# Questions and answers on a minibinder for a glycosyltransferase

What part of the target does this binder cover? It covers a patch where the ends of strands, the loops beside them and the faces of nearby helices come together. The patch mixes acidic side chains, exposed backbone and small greasy areas. The target is a glycosyltransferase family 4 protein from Mesohalobacter halotolerans, possibly a single domain of it. Enzymes of this family transfer sugars. Every structure and binding effect described here is calculated, and none has been measured.

Target sequence: MWSSHNLWCKHLEYIQNFSLGSKSYQNEQNIQLKGHSQAFKIIHVTNLRSQKDHLTALKAIKQLVGDGIVLSYHLIGGYDKNSEYYKNLINFIQKHHLEKYVFIYGSQTNIAGLLEQADMALLSSVSEGLPVSLIEYAQAKLLLVVTDVGQCKDVVGDFGLVVNPSNNEELVKAITYNYKHPEDASKNAEKLY

Starting binder sequence: MSLEELEEILAGEDPSEVYLQLVRFIRRAEREVAQSGASEEDRRLAEEARRLLEEYKRAPESEKERVKERIRAVLRELVRRRAAAQ

A model of the two together, with the target as the first chain:
């Protein structure tokens, strides 16, 4: 517990120093997150590749929409529209009528501006080292849900919810918790057990 | 953060839903003003909005509308100031 918290504090200091350097650039576009203005906005910043496992996230989104939660899921990152992975994501979205809740933006230059508009950030990867997106999420102080891969659990410590990879049921529980308890959502993942 | 979103939240009839939507709005405001480009006045307005939100949570039903109007005034000013800073 203490060592995990101390590791996050050290990583937060590193991230803050990186953020100060990044803030020297100018934000050149004000792209708005799409969808219902009052939706709970989940942002996922990564290229659309199978390692990032957007499909498990989409299964969670389908369940949450079916449960009546007003949310939106925002995919920021490059993709190859001819890839089987992209086609599978689009097919899932169309098959389950999720077009009003899931939005794909492609690569964007003003990531910080998009993160400011979101309520929660997601990392659903099945494997990682220390992803750059996690650093960006921490800099934005977003509510976090990350998979237990690579250094993600150690980095988030008590400040984010950690779920097993490939587990859409755990994602549903974690997102629901953040939706219902936005003041408390940075608390230890043990609340999910 | 927009004035349109704020007014939609404050028009809500269910105090518990208004509260949750205000929590989300104010968290976004707090994150925005924590960045190096925000003024001290912007940060003060966000801090005041947070204190008023805590008051709103514990206020009896008869006073929730009064507290909500104070929150509206603070957040409208903050949103206006952030828009003008562009």
């Amino acid at each position: 517990m203490w060592s995990s918290h101390n590791l996050w504090c050290k990583h937060l200091e590193y991230i803050q120093n990186f953020s100060l350097g990044s803030k020297s650039y100018q934000n050149e576009q004000n792209i708005q997150l799409k969808g219902h203005s009052q939706a709970f906005k989940i942002i996922h910043v990564t290229n659309l590749r199978s390692q990032k496992d957007h499909l498990t996230a989409l299964k969670a989104i389908k369940q949450l929409v079916g449960d009546g939660i007003v949310l939106s899921y925002h995919l920021i990152g490059g993709y190859d529209k001819n890839s089987e992975y992209y086609k599978n994501l689009i097919n899932f979205i169309q098959k389950h009528h999720l077009e009003k809740y899931v939005f794909i933006y492609g690569s964007q230059t003003n990531i910080a501006g998009l993160l400011e508009q979101a309520d929660m950030a997601l990392l659903s990867s099945v494997s990682e080292g220390l992803p750059v997106s996690l650093i960006e999420y921490a800099q934005a102080k977003l509510l976090l849900v990350v998979t237990d891969v690579g250094q993600c659990k150690d980095v988030v410590g008590d400040f984010g919810l950690v779920v097993n990879p490939s587990n859409n049921e755990e994602l549903v529980k974690a997102i629901t918790y953040n939706y219902k308890h936005p003041e408390d959502a940075s608390k230890n993942a043990e609340k999910l057990y | 953060m927009s004035l349109e979103e704020l007014e939609e939240i404050l028009a809500g009839e269910d105090p518990s839903e208004v509260y949750l939507q205000l929590v989300r709005f104010i968290r976004r405001a707090e994150r925005e003003v924590a960045q190096s480009g925000a003024s001290e006045e912007d940060r003060r307005l966000a801090e005041e909005a947070r204190r008023l939100l805590e008051e709103y949570k514990r206020a009896p039903e008869s006073e929730k509308e009064r507290v909500k109007e104070r929150i509206r005034a603070v957040l409208r000013e903050l949103v206006r100031r952030r828009a003008a800073a562009q």

How does the 86-residue starting binder hold on? Mostly through its second helix. There the binder's Arg24 and Arg28 form salt bridges with the target's Asp119, while Arg31 hydrogen-bonds to the backbone of Leu115, Ala118 and Ala140. Leu20 and Val23 rest on Pro182, Arg27 lies against Leu143, and Tyr19 hydrogen-bonds to Glu183. From helix 1, Glu8 hydrogen-bonds to Ser37.

Each round below changes the best design so far and is compared with it.

## 1. I9S, R28Y and Q35R

In the binder, Ile9 on helix 1 lies at the fringe of the target's Gln38, Arg28 on helix 2 pairs with Asp119, and Gln35, in the loop after that helix, only grazes Glu116. Do these three substitutions together reduce binding to the target?

Yes, the prediction is that they reduce it, so the best design so far stands. The model gives no reliable placement for the variant, so its new contacts can't be described. Tyrosine cannot replace arginine's positive charge beside Asp119, which may contribute, but the round doesn't separate the three changes.

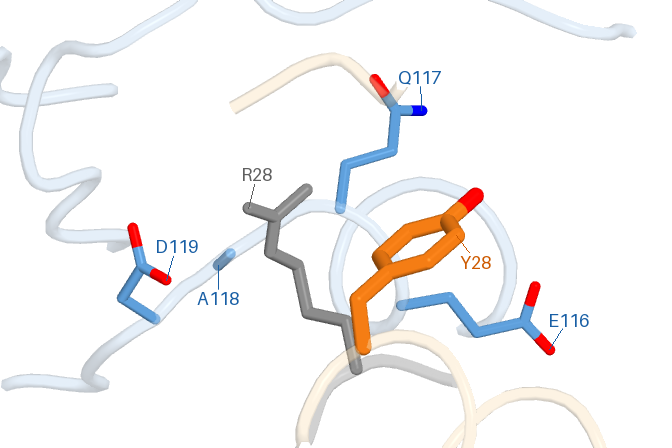
R28Y modelled on the earlier design's pose, with the old side chain gray, the new one orange and the target's Glu116, Gln117, Ala118 and Asp119 blue. These views use one predicted model apiece and draw its polar contacts as dashes; the text follows the consensus of the predictions, so the two can differ.

## 2. Y19G, R27L and R28Y

All three residues are on the binder's helix 2. Tyr19 hydrogen-bonds to the target's Glu183, Arg27 lies against Leu143, and Arg28 pairs with Asp119. Would replacing them strengthen how the binder grips the target?

No, the grip is predicted to weaken, and nothing is carried forward. Again there is no dependable pose to read. The set removes two positive charges and a tyrosine hydrogen bond, a plausible source of the loss, though no single substitution can be blamed.

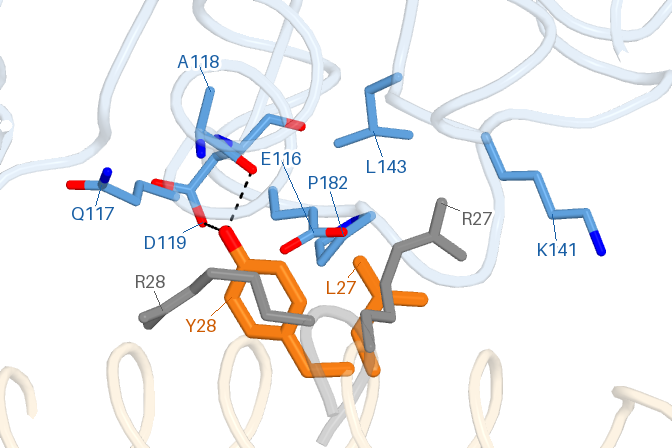
R28Y and R27L near the target's Glu116, Gln117, Ala118, Asp119, Lys141, Leu143 and Pro182.

## 3. R24M

Arg24, on helix 2, is among the binder's busiest residues. It hydrogen-bonds to the backbone of the target's Gln38 and Ala39, lies against Phe40 and Pro182, and forms a salt bridge with Asp119, despite having the like-charged Lys41 close by. What consequence does R24M have for the binding of the binder to the target?

Binding is predicted to become much weaker, and the arginine stays. The variant's contacts can't be placed with confidence. Methionine is long and greasy but uncharged, so it probably cannot make up for the lost salt bridge and hydrogen bonds.

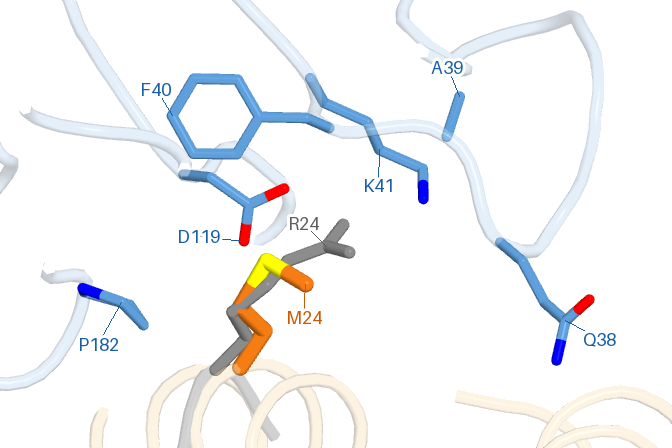
R24M near the target's Gln38, Ala39, Phe40, Lys41, Asp119 and Pro182.

## 4. E5P, R28M and R31I

The binder's Glu5, on helix 1, lies loosely near the target's Ser37 and Gln38. On helix 2, Arg28 pairs with Asp119, and Arg31 hydrogen-bonds to the backbone of Leu115, Ala118 and Ala140 while resting on Lys141 and Leu142. Does this trio reduce binding to the target?

Yes, and by a large margin in the prediction, so the best design so far is kept. No trustworthy pose emerges. Two arginines give way to uncharged, greasy side chains, which likely costs polar contacts, but proline in a helix could also do harm, and the round cannot tell these apart.

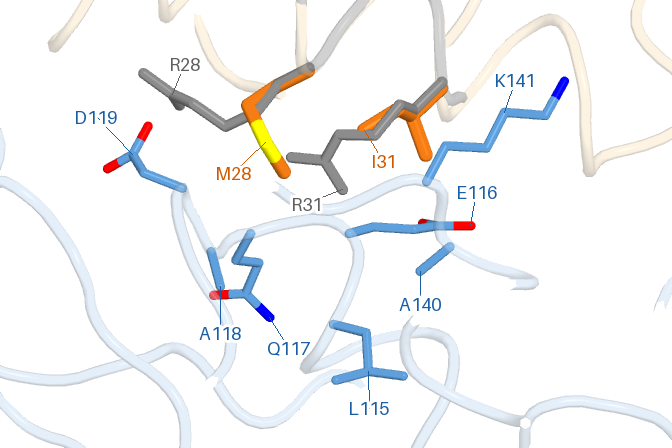
R31I and R28M modelled on the earlier design's pose, near the target's Leu115, Glu116, Gln117, Ala118, Asp119, Ala140 and Lys141.

## 5. R24D

This round returns to the binder's Arg24, with its salt bridge to the target's Asp119 and its hydrogen bonds to the backbone of Gln38 and Ala39. Would an aspartate here strengthen how the binder grips the target?

No, the grip is predicted to be far weaker, and R24D is dropped. The new contacts remain uncertain. The likely trouble is charge: aspartate turns a positive side chain negative, close to a target residue that is already negative.

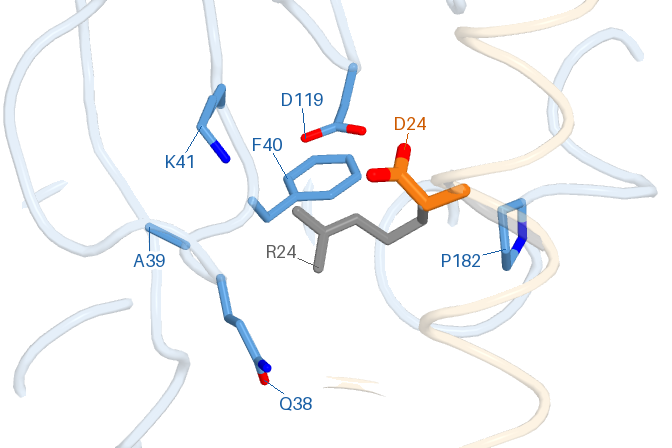
R24D near the target's Gln38, Ala39, Phe40, Lys41, Asp119 and Pro182.

## 6. R28A

The binder's Arg28 is now changed alone. In the best design so far it forms a salt bridge with the target's Asp119. What consequence does R28A have for the binding of the binder to the target?

Binding is predicted to become weaker, so Arg28 remains. The pose is too uncertain to show what replaces the lost contact. Since nothing else is altered, the result supports a useful role for this arginine, probably through its charge, which alanine lacks.

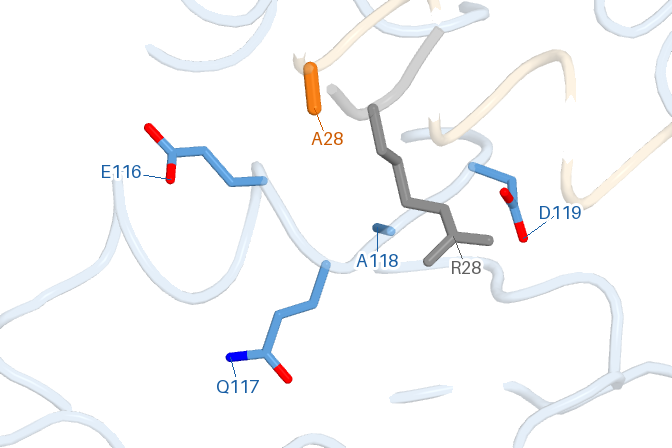
R28A near the target's Glu116, Gln117, Ala118 and Asp119.

## 7. S16E, E32R and E61P

None of these binder residues has a steady contact with the target. Ser16 and Glu32 are on helix 2, and Glu61 is on helix 4. Does changing all three reduce binding to the target?

No, it is predicted to increase it, and all three substitutions are carried forward. Arg32 now rests on the target's Glu116, while positions 16 and 61 still touch nothing. Arg24 shifts from the backbone of Gln38 and Ala39 to that of Tyr179. An arginine suits acidic Glu116 better than a glutamate does, which may help, but the gain belongs to the set.

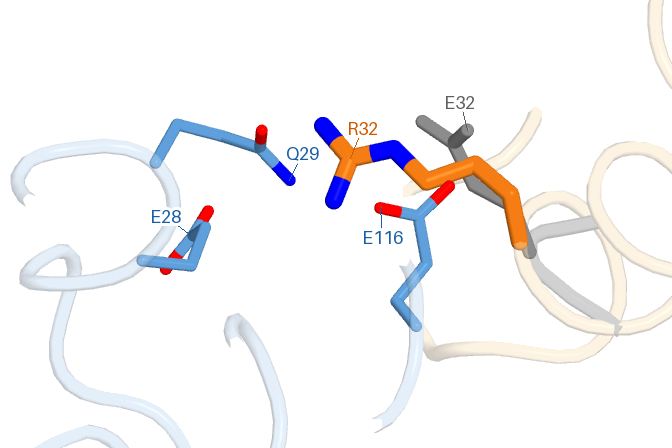
E32R near the target's Glu28, Gln29 and Glu116.

## 8. R24Q

In the new best design so far, the binder's Arg24 rests on the target's Phe40, Asp119 and Tyr179 and hydrogen-bonds to the backbone of Tyr179. Would R24Q strengthen how the binder grips the target?

No, the prediction is a weaker grip, and Arg24 is retained. Gln24 still rests on Phe40 and Asp119 but loses Tyr179, while the neighbouring Gln21 gains a hydrogen bond to Gln38. Glutamine is polar but uncharged, so it probably suits the surroundings of Asp119 less well.

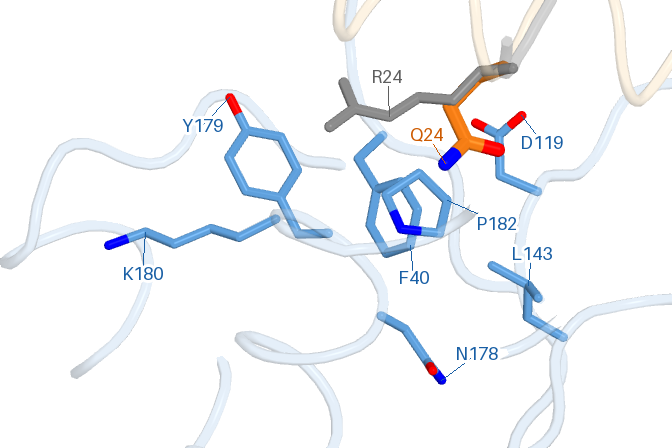
R24Q near the target's Phe40, Asp119, Leu143, Asn178, Tyr179, Lys180 and Pro182.

## 9. R32W

The binder's Arg32, introduced in round 7, rests on the target's Glu116. What consequence does R32W have for the binding of the binder to the target?

Almost none: predicted binding is about unchanged, and the best design so far keeps its arginine. Trp32 makes no steady contact, and Arg24 loses Tyr179. However, the binder's Arg82 now forms a salt bridge with Glu116, which may offset the loss by supplying a positive charge from elsewhere.

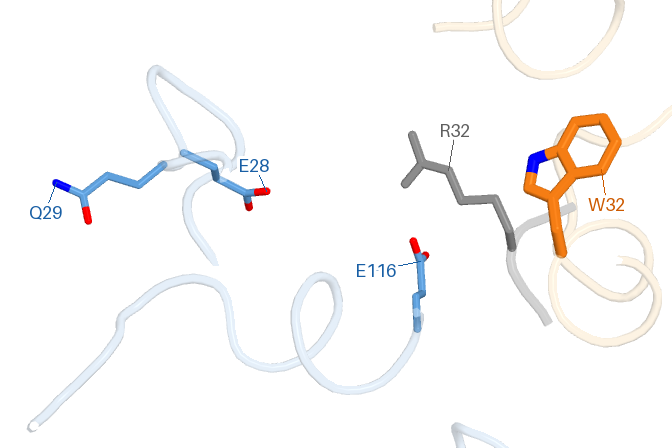
R32W near the target's Glu28, Gln29 and Glu116.

## 10. R27Y

The binder's Arg27 hydrogen-bonds to the backbone of the target's Lys141 and lies against Leu143. Does R27Y reduce binding to the target?

Yes, it is predicted to reduce it, and Arg27 stays. Tyr27 keeps the hydrogen bond to Lys141 but swaps Leu143 for Ser186 and Ala189. That exchange alone doesn't clearly explain the loss.

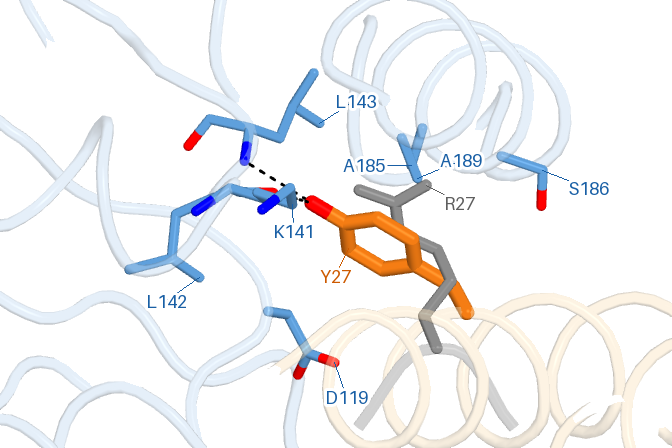
R27Y near the target's Asp119, Lys141, Leu142, Leu143, Ala185, Ser186 and Ala189.

## 11. E5R, V23Y and K57A

In the binder, Glu5 lies loosely by the target's Ser37 and Lys41, Val23 rests on Pro182 and Glu183, and Lys57, on helix 3, forms a salt bridge with Glu183. Would these substitutions together strengthen how the binder grips the target?

No, the grip is predicted to be far weaker, and none is kept. The pose is unreliable. Arginine near Lys41 puts like charges together, and K57A removes a charge facing Glu183. Either might hurt, and the effect of V23Y cannot be isolated.

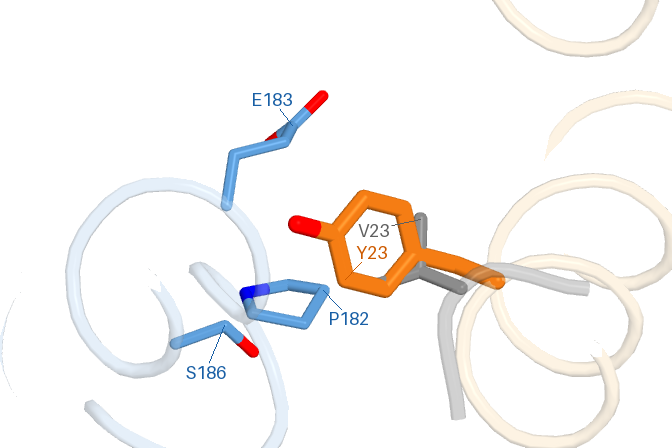
V23Y near the target's Pro182, Glu183 and Ser186.

## 12. V23F

The binder's Val23 again starts out against the target's Pro182 and Glu183, and this time it changes alone. What consequence does V23F have for the binding of the binder to the target?

Binding is predicted to become stronger, and Phe23 joins the best design so far. It keeps both contacts and adds Ser186. Nearby, Ile9 settles on Gln38, and Arg27 trades Leu143 for a salt bridge with Glu190. The larger aromatic ring probably covers more of this surface than valine can.

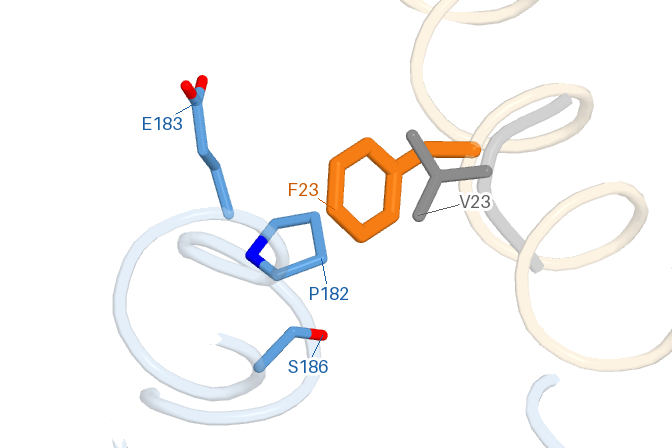
V23F near the target's Pro182, Glu183 and Ser186.

## 13. R32D

The binder's Arg32 now forms a salt bridge with the target's Glu116. Does R32D reduce binding to the target?

Yes, the predicted reduction is large, and Arg32 stays. Asp32 has no steady contact, and the binder also loses Glu5 to Lys41, Glu8 to Ser37 and Tyr19 to Glu183. New contacts to Tyr179, Lys180 and Asp119 evidently don't compensate. A negative side chain near Glu116 probably repels it.

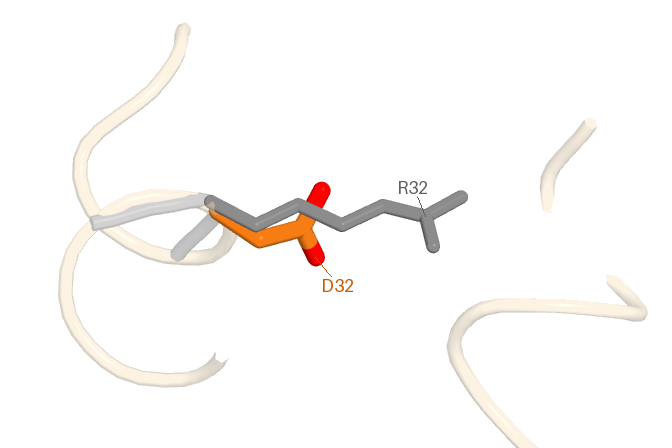
R32D, with the old binder laid onto the new pose and no target residue close enough to be drawn.

## 14. Q21A

The binder's Gln21, on helix 2, rests on the target's Gln38 and hydrogen-bonds to its backbone. Would cutting it back to alanine strengthen how the binder grips the target?

Yes, the grip is predicted to strengthen, and Q21A is carried forward. Ala21 touches nothing steadily, but Glu8, through its own backbone, and Arg24, through its side chain, now hydrogen-bond to Gln38, and Leu20 reaches Tyr179. The smaller side chain may make room for these neighbours.

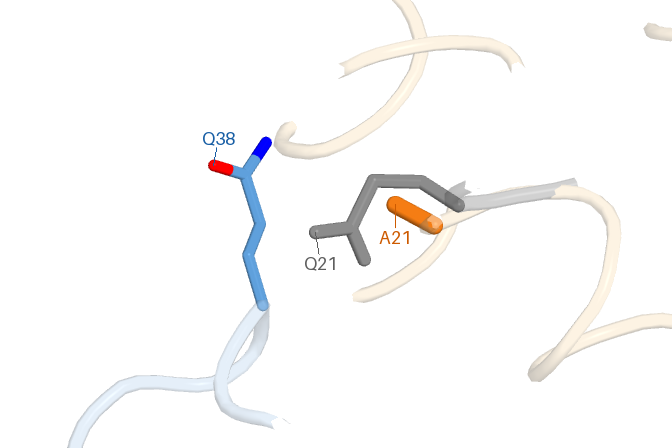
Q21A near the target's Gln38.

## 15. R43Y

The binder's Arg43, on helix 3, has no steady contact with the target. What consequence does R43Y have for the binding of the binder to the target?

Binding is predicted to become weaker, so Arg43 stays. Tyr43 doesn't touch the target either, and the one new contact is a hydrogen bond from the backbone of Ile9 to Gln38. The contacts leave this loss unexplained.

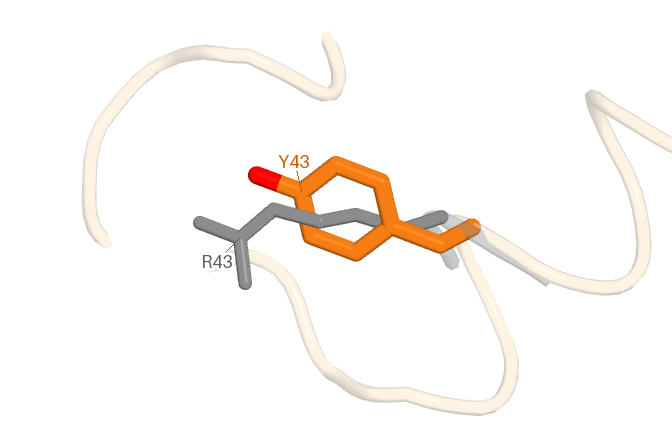
R43Y, with no target residue close enough to be drawn.

## 16. R31Y

The binder's Arg31 hydrogen-bonds to the backbone of the target's Leu115, Ala118 and Ala140 and rests on Leu142. Does R31Y reduce binding to the target?

Yes, the prediction shows a large reduction, and the arginine is kept. Tyr31 lies against Glu116 and Ala140, but all three backbone hydrogen bonds disappear. Their loss is the likeliest reason.

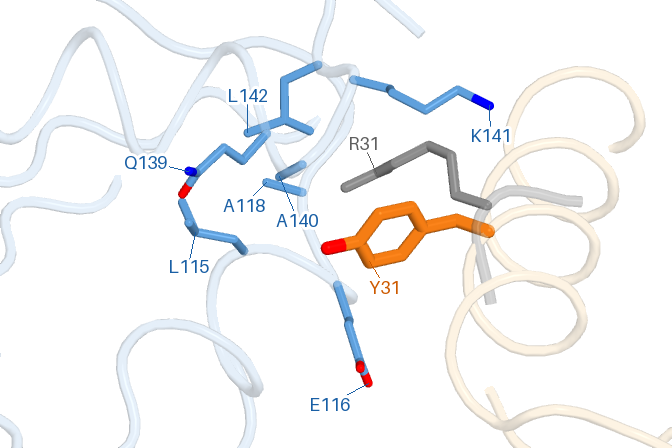
R31Y near the target's Leu115, Glu116, Ala118, Gln139, Ala140, Lys141 and Leu142.

## 17. L20M, R28A and R32L

On the binder's helix 2, Leu20 rests on the target's Tyr179 and Pro182, Arg28 pairs with Asp119 and lies against Gln117, and Arg32 pairs with Glu116. Would this trio strengthen how the binder grips the target?

No, the grip is predicted to be much weaker, and the best design so far is unchanged. No firm pose is available. Losing two positive charges that face acidic residues may well matter, but the share due to L20M is unknown.

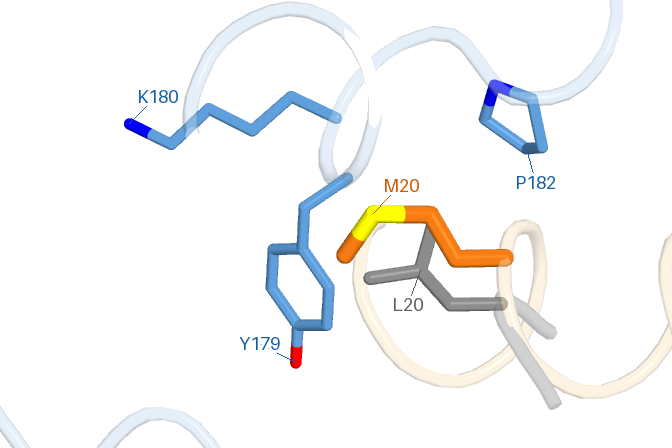
L20M near the target's Tyr179, Lys180 and Pro182.

## 18. K57T

The binder's Lys57 reaches from helix 3 to form a salt bridge with the target's Glu183. What consequence does K57T have for the binding of the binder to the target?

Practically none: predicted binding stays about the same, and the substitution isn't carried forward. Thr57 touches nothing steadily. Glu8 now rests on Ser37, the backbone of Ile9 hydrogen-bonds to Gln38, and Arg32 lies against Glu116. These small gains may balance the lost salt bridge.

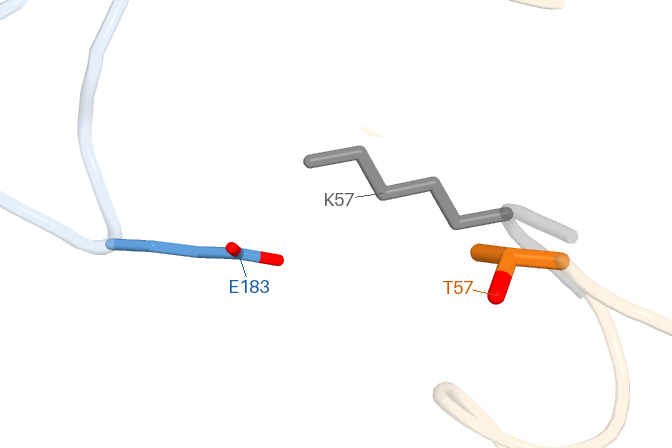
K57T near the target's Glu183.

## Which design comes out on top, and what does this target want?

The overall best is the design from round 14, carrying S16E, E32R, E61P, V23F and Q21A. It is predicted to bind far better than the starting binder.

Final binder sequence: MSLEELEEILAGEDPEEVYLALFRFIRRAERRVAQSGASEEDRRLAEEARRLLEEYKRAPPSEKERVKERIRAVLRELVRRRAAAQ

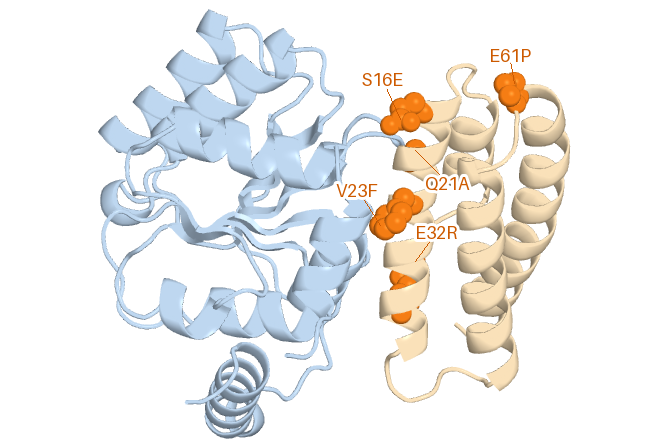
The whole final complex, with the target pale blue, the binder pale orange and the side chains that differ from the start shown as orange spheres.

Which positions carry the interface? Chiefly the arginines of the binder's helix 2. At position 24, the predictions favor arginine over methionine, glutamine and aspartate, beside the target's Asp119. At 31 they favor arginine over tyrosine, where it holds exposed backbone. Arg28 does better than alanine and Arg27 better than tyrosine, though the second preference is harder to explain.

Where does a greasy side chain fit? At position 23, over Pro182, Glu183 and Ser186, phenylalanine is favored over valine. Tyrosine there was tried only alongside other changes, so it remains an open question. Leu20 also sits on Tyr179 and Pro182, but it was never tested alone.

Where is there freedom? Position 32, facing Glu116, takes arginine or tryptophan about equally well in the predictions. Lys57 can become threonine at little predicted cost. At position 21, small alanine is favored over glutamine, even though glutamine makes more contacts of its own.

What is best avoided? Above all, negative charge at positions 24 and 32, near Asp119 and Glu116. Trading helix 2 arginines for uncharged side chains is also unfavorable at 24, 27, 28 and 31. Finally, a residue that touches nothing isn't automatically free to change: R43Y is predicted to weaken binding for reasons the contacts don't reveal.